# Reading mutations in a nanobody against a SnoaL-like enzyme

The target is a putative bacterial SnoaL-like aldol condensation-catalyzing enzyme, or possibly one domain of it: MKKAGFTFSFILLFAFNSFSQDQKAMLFSKDPQLAKNKKLVYDFWREVLEGGHLDLASKYLLPTYIQHNPNVPTGRQGFIDFFSKFAKPRVISATIKENLISIVAEGDLVVLSFKEEHPDPKAPGKKYTTTSFDMLRIENNKIAEHWDSALKE

The starting binder is a 126-residue nanobody: QVQLQESGGGLVQAGGSLRLSCAASGSIGSRYGMGWYRQAPGKEREFVAGIIGDRITSYADSVKGRFTISRDNAKNTVYLQMNSLKPEDTAVYYCAVLKVVIKGFRPVLAEKPVYWGQGTQVTVSS

The predicted pose of the binder on its target:
Amino acid sequence: MKKAGFTFSFILLFAFNSFSQDQKAMLFSKDPQLAKNKKLVYDFWREVLEGGHLDLASKYLLPTYIQHNPNVPTGRQGFIDFFSKFAKPRVISATIKENLISIVAEGDLVVLSFKEEHPDPKAPGKKYTTTSFDMLRIENNKIAEHWDSALKE
Amino acid sequence: QVQLQESGGGLVQAGGSLRLSCAASGSIGSRYGMGWYRQAPGKEREFVAGIIGDRITSYADSVKGRFTISRDNAKNTVYLQMNSLKPEDTAVYYCAVLKVVIKGFRPVLAEKPVYWGQGTQVTVSS
Repeated sequence: MKKAGFTFSFILLFAFNSFSQDQKAMLFSKDPQLAKNKKLVYDFWREVLEGGHLDLASKYLLPTYIQHNPNVPTGRQGFIDFFSKFAKPRVISATIKENLISIVAEGDLVVLSFKEEHPDPKAPGKKYTTTSFDMLRIENNKIAEHWDSALKE
Repeated sequence: QVQLQESGGGLVQAGGSLRLSCAASGSIGSRYGMGWYRQAPGKEREFVAGIIGDRITSYADSVKGRFTISRDNAKNTVYLQMNSLKPEDTAVYYCAVLKVVIKGFRPVLAEKPVYWGQGTQVTVSS
């Protein structure tokens, strides 16, 4: 019973449903094209980046896509060549495994935000929380451009 | 099964330099990075430097500009060039192997090493 005196069980059940529905809800938009753009980026994250299936890169990236991360080559083939050194194909998860905060879309842009935890250099044994962002431009129903805040190194 | 063998430690005066080497026995695989950690007496082991492939490097703030990590992938060997050494750099230095994970468009080292070396002592006298 959800309201049985141990609200704790009720909260746990909502928490599990909320995690699954949170990512699904993030894909919603009143504008069908924006919803499609979000889903394209979401599936790219799950299948290619997290899943390591670089053979699927042509499904998502334009051949000439532009990369603004200074550590990753521009171009679909540059992306494939670079990540082939590290990627290993895995079973594709139904959801993004990284700690996704949001996906928003406007115009031809999609932005994802993620929660990250890092060791605190000024407080040994403790961690701090920060946020990372990725922006992608969609063109012809594929990813045409990518930005993040990576520094060169 | 991988074993890591560090060398190059020793006693050096402040301001001096040392070069540490770490050779891996057995196959590491291209999806692993390597790194250096250190542990001073009475302190927890801390990250010093890491490398993915032969070019993607990261450093603890305390060593940036003074230490340089490099790697010879053909020989499964990683190096740590330590310049402008300070007494605070005194520690046992450990070589480590770490899995590479991908976050967004970035290959990064996983937080916990999968293999550790035996360590080599570096002592910096004032």

Numbering runs sequentially along each chain, without an antibody scheme. All structures and binding effects here are a model's predictions, presumably reasonable but never measured.

The target site includes a largely hydrophobic pocket lined by Phe44, Trp45, Leu49, Phe79, Phe83 and His146, beside a helical surface bearing Phe82, Lys85 and Phe86. Initially, the binder's CDR3 loop places Phe105 in the pocket and pairs Arg106 with target Glu116. Binder Arg31, Ile52, Ile56, Val100, Ile102 and Pro107 gather around the helical surface.

## Serine 30 to glycine, glycine 53 to leucine

Compared with the starting design, does this variant improve predicted binding? Yes, it does.

Binder Gly53 has no steady contact, whereas Leu53 rests against target Lys85 and Phe86. Position 30 only grazes the target with either residue. Binder Ile102 also gains target Phe86, and binder Glu111 reaches target Pro119. Leucine's added hydrophobic coverage plausibly helps, though this pair does not isolate it. Both mutations enter the running best.

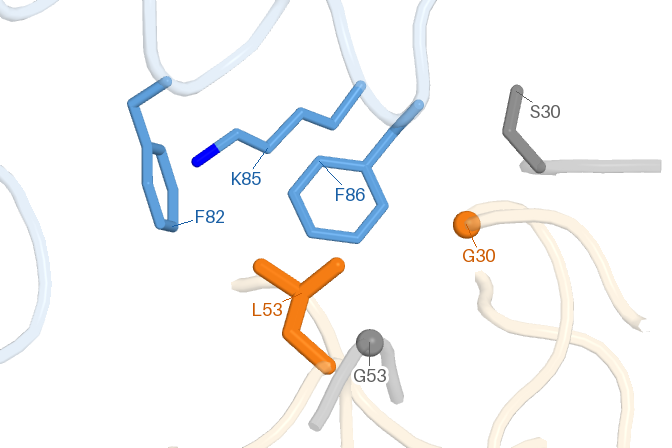
Serine 30 to glycine and glycine 53 to leucine, with old side chains gray, new ones orange, and target Phe82, Lys85 and Phe86 blue. These views use one predicted model apiece and draw its polar contacts as dashes; the text counts only contacts that most of the models share.

## Tyrosine 59 to histidine, glycine 104 to aspartate

Does predicted binding go down after these mutations? Yes, it falls sharply.

Binder Gly104 hydrogen-bonds through its backbone to target Glu98. Aspartate bonds to target Ser132 instead, but brings a negative charge close to target Glu116, Asp134 and Asp148, making repulsion a likely cost. Binder His59 also loses tyrosine's faint contact with target Glu153. Neither mutation is kept.

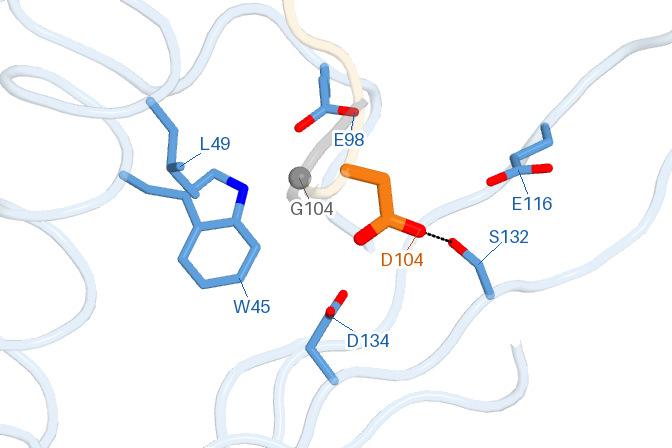
Glycine 104 to aspartate, near target Glu98, Glu116, Ser132 and Asp134.

## Glycine 30 to arginine, tyrosine 59 to asparagine

Do these mutations leave predicted affinity intact? No, it drops.

Where glycine only brushes the helix, binder Arg30 lies against target Lys85 and hydrogen-bonds to the backbone of target Ser84. Binder Asn59 gives up a marginal contact with target Glu153. These contacts do not readily explain the decline, and the running best stands.

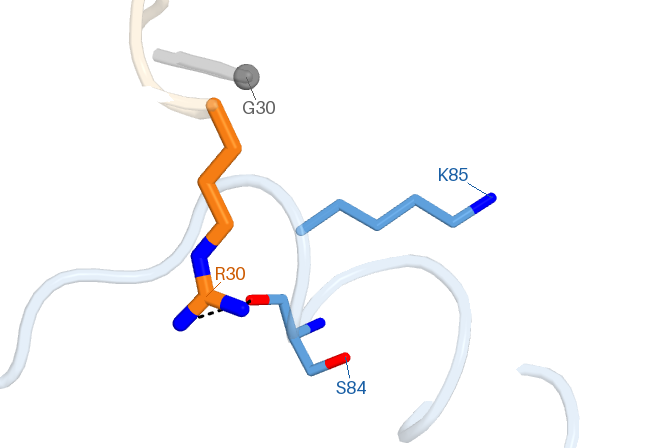
Glycine 30 to arginine, beside target Ser84 and Lys85.

## Glycine 30 to serine, arginine 55 to tyrosine

Is this variant predicted to bind better than the running best? Yes, modelled binding improves.

The restored binder Ser30 now contacts target Lys85 and hydrogen-bonds to its backbone. Binder Arg55 only skims target Phe82, while tyrosine settles against target Asn71 and bonds to its backbone. Together these gains may outweigh the contact lost between binder Arg31 and target Lys88. Both mutations are carried forward.

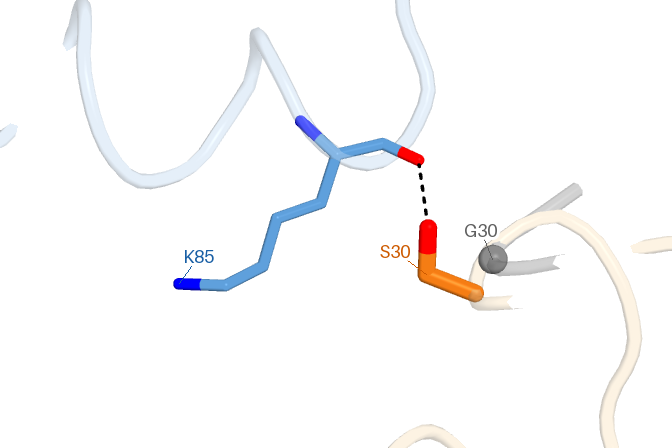
Glycine 30 to serine, beside target Lys85.

## Isoleucine 102 to methionine, phenylalanine 105 to isoleucine

Does modelled binding weaken with this pair? No, it stays about level.

Binder Met102 keeps isoleucine's contacts with target Phe83 and Phe86. Binder Ile105 loses target Phe44, Trp45 and Phe79, but retains Leu49, Phe83 and His146 and adds Val72, suggesting that the pocket accepts a smaller hydrophobic group. Elsewhere, binder Thr57 gains a bond to the backbone of target Glu153, while binder Arg106 leaves target Ala150. The running best is unchanged.

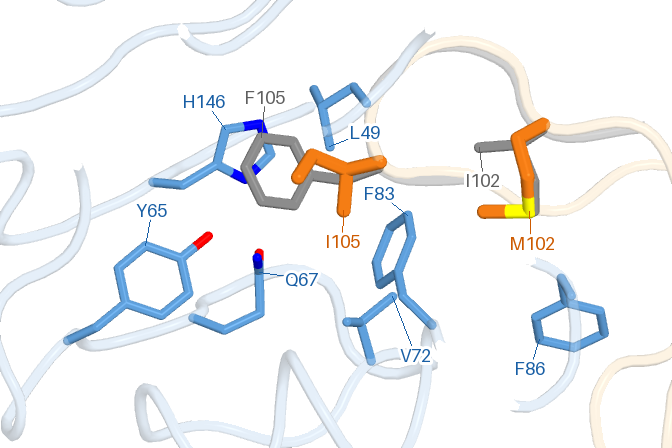
Isoleucine 102 to methionine and phenylalanine 105 to isoleucine, with target Leu49, Val72, Phe83, Phe86 and His146.

## Glycine 104 to tyrosine, arginine 106 to tyrosine

Is predicted affinity preserved with these two tyrosines? No, it drops steeply.

Binder Tyr104 leans on target Glu116, without glycine's bond to target Glu98. Binder Tyr106 trades arginine's salt bridge for contacts with target Asn71 and Phe82. The whole binder shifts, and its Tyr55 leaves target Asn71. Added bulk and lost charge pairing may both contribute. Neither mutation is kept.

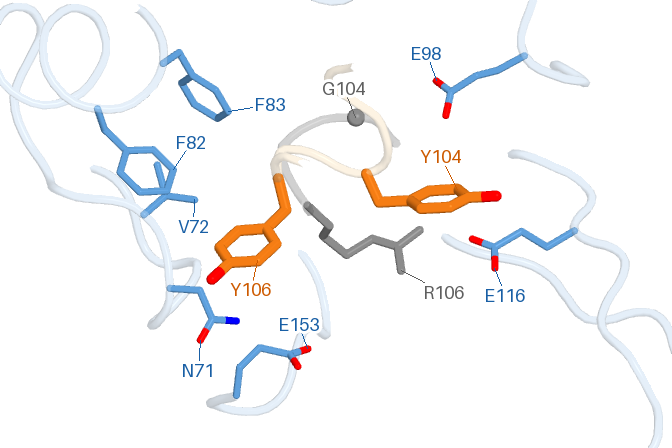
Glycine 104 to tyrosine and arginine 106 to tyrosine, with target Asn71, Phe82, Glu98 and Glu116.

## Serine 30 to threonine, serine 58 to aspartate

Does this variant improve on the running best's predicted binding? No, it is far weaker.

Binder Thr30 keeps the backbone bond to target Lys85 but loses serine's packing there. Binder Ser58 lightly touches target Glu153, whereas aspartate has no steady partner, perhaps because the acids repel. Binder Leu53 also loses target Lys85, and binder Tyr55 loses target Asn71. The variant is dropped.

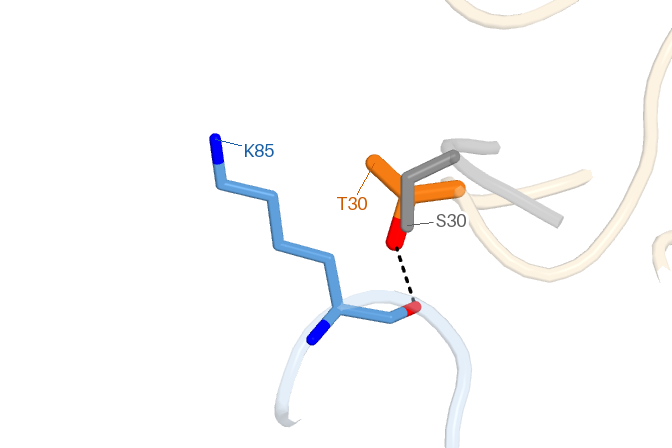
Serine 30 to threonine, beside target Lys85.

## Phenylalanine 105 to tryptophan

Does predicted binding fall after this mutation? Yes, by a large margin.

Binder Trp105 keeps most of phenylalanine's pocket contacts, exchanges target Phe83 for Tyr65 and hydrogen-bonds to target His146. However, binder Tyr55 and Ile56 both lose target Asn71. The larger ring may fit only by disturbing how CDR2 sits. Phenylalanine stays.

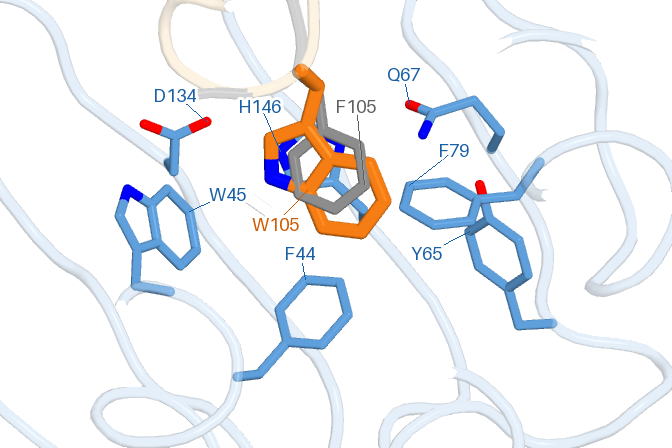
Phenylalanine 105 to tryptophan, among target Phe44, Trp45, Tyr65, Phe79 and His146.

## Phenylalanine 105 to tyrosine, glutamate 111 to tyrosine

Does computed affinity hold up under these mutations? No, it drops greatly.

Binder Tyr105 retains the pocket contacts, adds target Tyr65 and Gln67, and hydrogen-bonds to that Tyr65. Binder position 111 touches target Pro119 either way, while binder Tyr59 loses its hold on target Glu153. Burying a hydroxyl may cost more than the new bond repays, but either mutation could be responsible. Neither is kept.

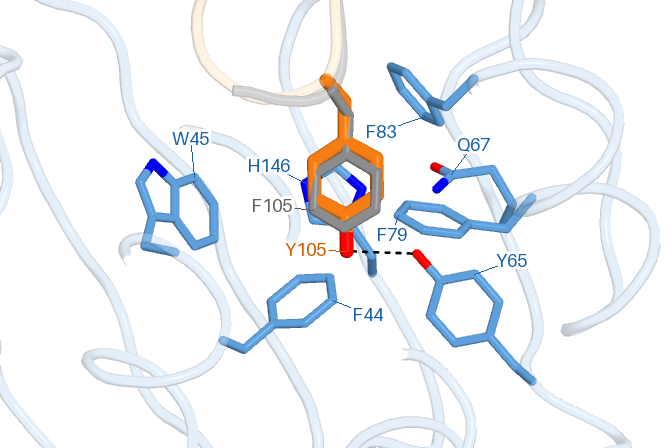
Phenylalanine 105 to tyrosine, among target Trp45, Tyr65, Gln67 and His146.

## Isoleucine 56 to glutamine, valine 100 to glycine

Is modelled binding better than that of the running best? No, it is much worse.

Binder Ile56 lies against target Asn71 and Phe82, whereas polar glutamine contacts target Glu153. Binder Gly100 scarcely reaches target Phe86, which valine covers. Binder Tyr55 and Tyr59 lose their hydrogen bonds too. Both mutations remove hydrophobic contact with the helix, a likely cost, and both are discarded.

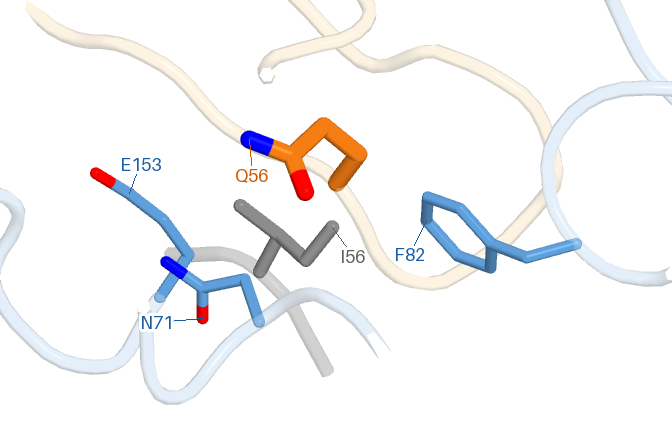
Isoleucine 56 to glutamine, with target Asn71, Phe82 and Glu153.

## Proline 107 to valine

Does predicted binding go down with this mutation? No, it goes up instead.

Binder Val107 meets target Phe82 and Phe86, just as proline does. Nearby, binder Ile102 gains target Ala87 and binder Phe105 loses target Phe83. The contacts offer no clear explanation, although removing proline's backbone constraint may let CDR3 settle better. Valine joins the running best.

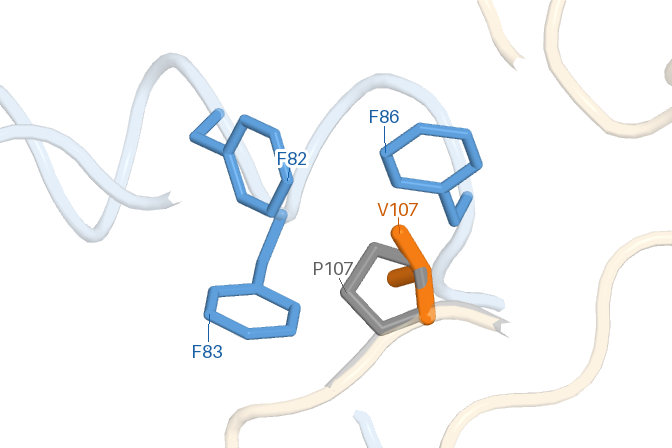
Proline 107 to valine, beside target Phe82, Phe83 and Phe86.

## Phenylalanine 105 to isoleucine

Does this mutation alone leave predicted affinity intact? Yes, it is essentially intact.

Binder Ile105 gives up target Phe44, Trp45 and Leu136, keeps Leu49, Phe79 and His146, and adds Val72. The pocket apparently does not require an aromatic ring. With no clear gain, the running best keeps phenylalanine.

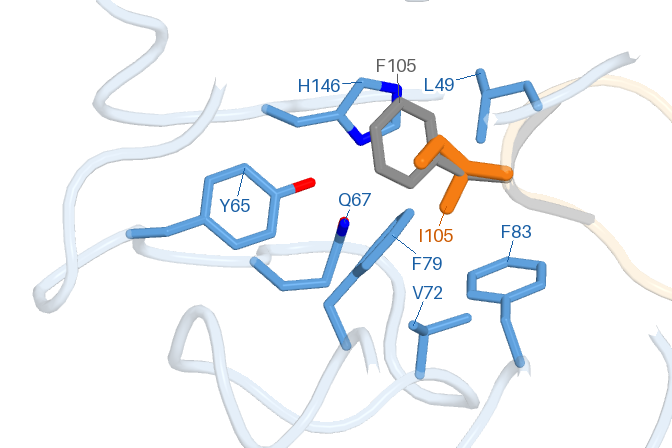
Phenylalanine 105 to isoleucine, among target Leu49, Val72, Phe79 and His146.

## Leucine 53 to phenylalanine, threonine 57 to glycine

Does this pair improve predicted binding over the running best? No, it declines sharply.

Binder Leu53 spans target Lys85 and Phe86, but phenylalanine holds only the lysine. Binder position 57 grazes target Glu153 either way, and binder Tyr55 and Ile56 lose target Asn71. A poorly fitting ring or a loop loosened by glycine could be responsible. Neither mutation is kept.

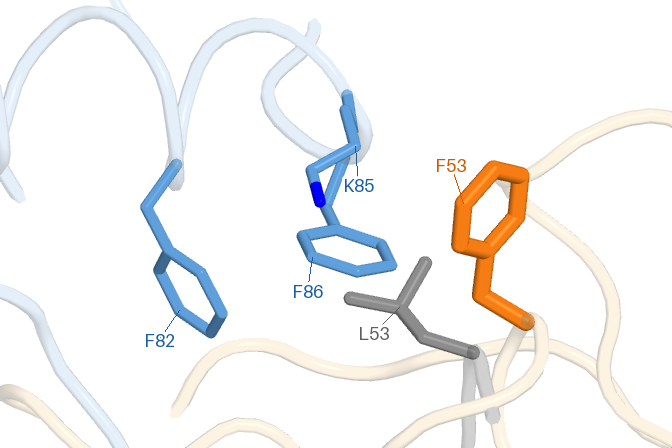
Leucine 53 to phenylalanine, beside target Phe82, Lys85 and Phe86.

## Isoleucine 56 to leucine, phenylalanine 105 to glycine

Is binding expected to weaken after these mutations? Yes, severely.

Binder Leu56 preserves the contacts with target Asn71 and Phe82. Binder Gly105, lacking a side chain, only skirts the pocket that phenylalanine fills, and binder Tyr55 and Tyr59 lose their hydrogen bonds. The emptied pocket is the likelier cause, though it is not tested alone. The running best stands.

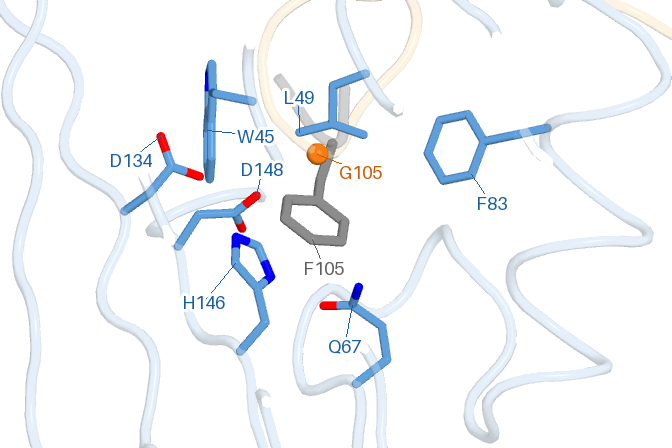
Phenylalanine 105 to glycine, with target Trp45, Leu49, Phe83, Asp134 and His146.

## Leucine 53 to tryptophan, serine 58 to glycine

Is modelled affinity maintained in this variant? No, it drops.

Binder Trp53 keeps target Lys85 but loses Phe86, again suggesting that a ring fits less well than leucine. Binder Gly58, like serine, hardly touches target Glu153, and binder Tyr55 loses its packing against target Asn71. The two effects cannot be separated, and neither mutation is kept.

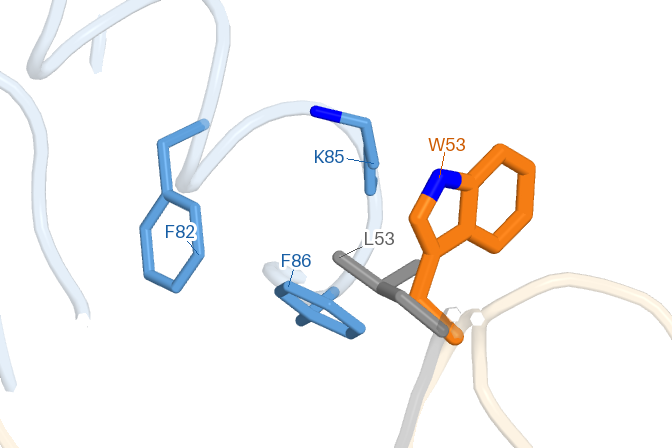
Leucine 53 to tryptophan, beside target Phe82, Lys85 and Phe86.

## Leucine 53 to glycine

Does this reversion improve on the running best's predicted binding? No, it falls steeply.

Glycine loses leucine's contacts with target Lys85 and Phe86. Binder Ser30 also stops packing against target Lys85, and binder Tyr55 leaves target Asn71. This single mutation isolates leucine's contribution, which seems to include steadying its neighbors. Leucine stays.

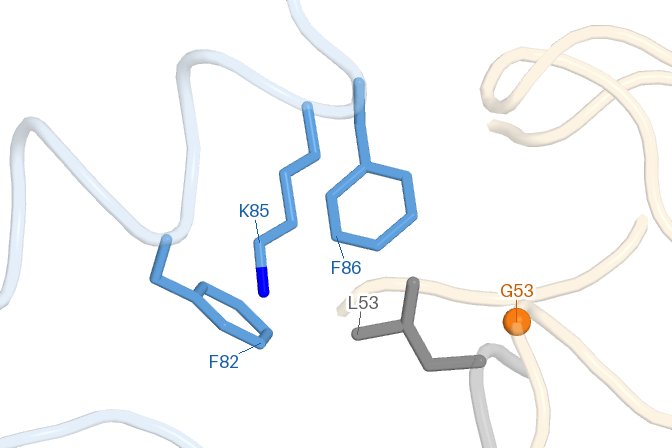
Leucine 53 to glycine, beside target Phe82, Lys85 and Phe86.

## Threonine 57 to valine, phenylalanine 105 to leucine

Does computed binding decline with this pair? No, it remains roughly level.

Binder Val57 rests against target Glu153, which threonine only brushes. Binder Leu105 loses target Phe44, Trp45 and Leu136, keeps Leu49, Phe79 and His146, and adds Phe83. A medium-sized hydrophobic group again seems sufficient. The running best is unchanged.

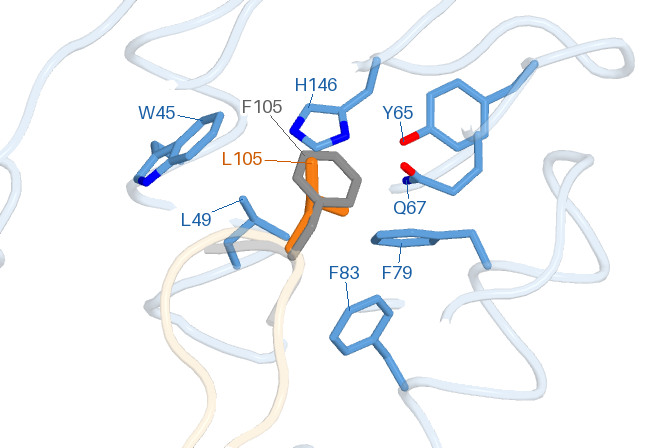
Phenylalanine 105 to leucine, among target Leu49, Phe79, Phe83 and His146.

## The best design and what this target wants

The overall best is predicted to bind far better than the start. It carries glycine 53 to leucine, arginine 55 to tyrosine and proline 107 to valine, with serine restored at position 30.

Its sequence is: QVQLQESGGGLVQAGGSLRLSCAASGSIGSRYGMGWYRQAPGKEREFVAGIILDYITSYADSVKGRFTISRDNAKNTVYLQMNSLKPEDTAVYYCAVLKVVIKGFRVVLAEKPVYWGQGTQVTVSS

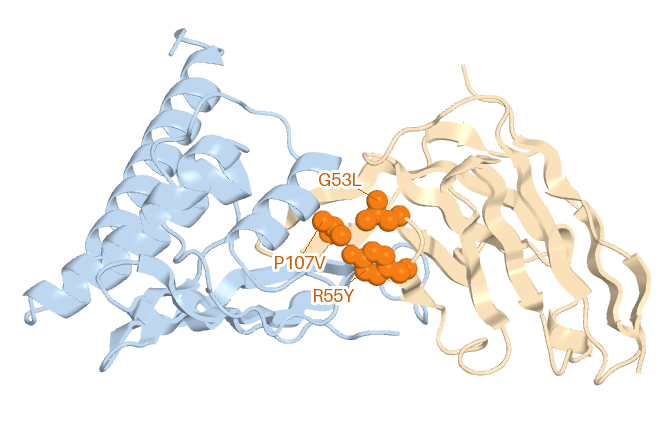
The whole final complex, with the target pale blue, the binder pale orange and side chains that differ from the start as orange spheres.

In the pocket, the predictions favor phenylalanine, isoleucine or leucine at binder position 105. Tryptophan fares far worse, as do the paired variants containing tyrosine or glycine, so an extra hydrogen bond here is no guarantee of improvement.

Over target Phe82 and Phe86, they favor a hydrophobic cover from binder Ile52, Leu53, Ile56, Val100, Ile102 and Val107. The clearest evidence supports leucine over glycine at 53 and valine over proline at 107. Variants with aromatic rings at 53 fare worse.

Around that core, the favored design hydrogen-bonds binder Ser30, Tyr55, Tyr59 and Gly104 to target Lys85, Asn71, Glu153 and Glu98, respectively, and pairs binder Arg106 with target Glu116. Many poorer variants lose the Tyr55 contact even when mutated elsewhere, so it is worth preserving. More tentatively, since these mutations come in pairs, the predictions argue against acids at binder positions 58 and 104, bulk at 104, and removing the positive charge at 106.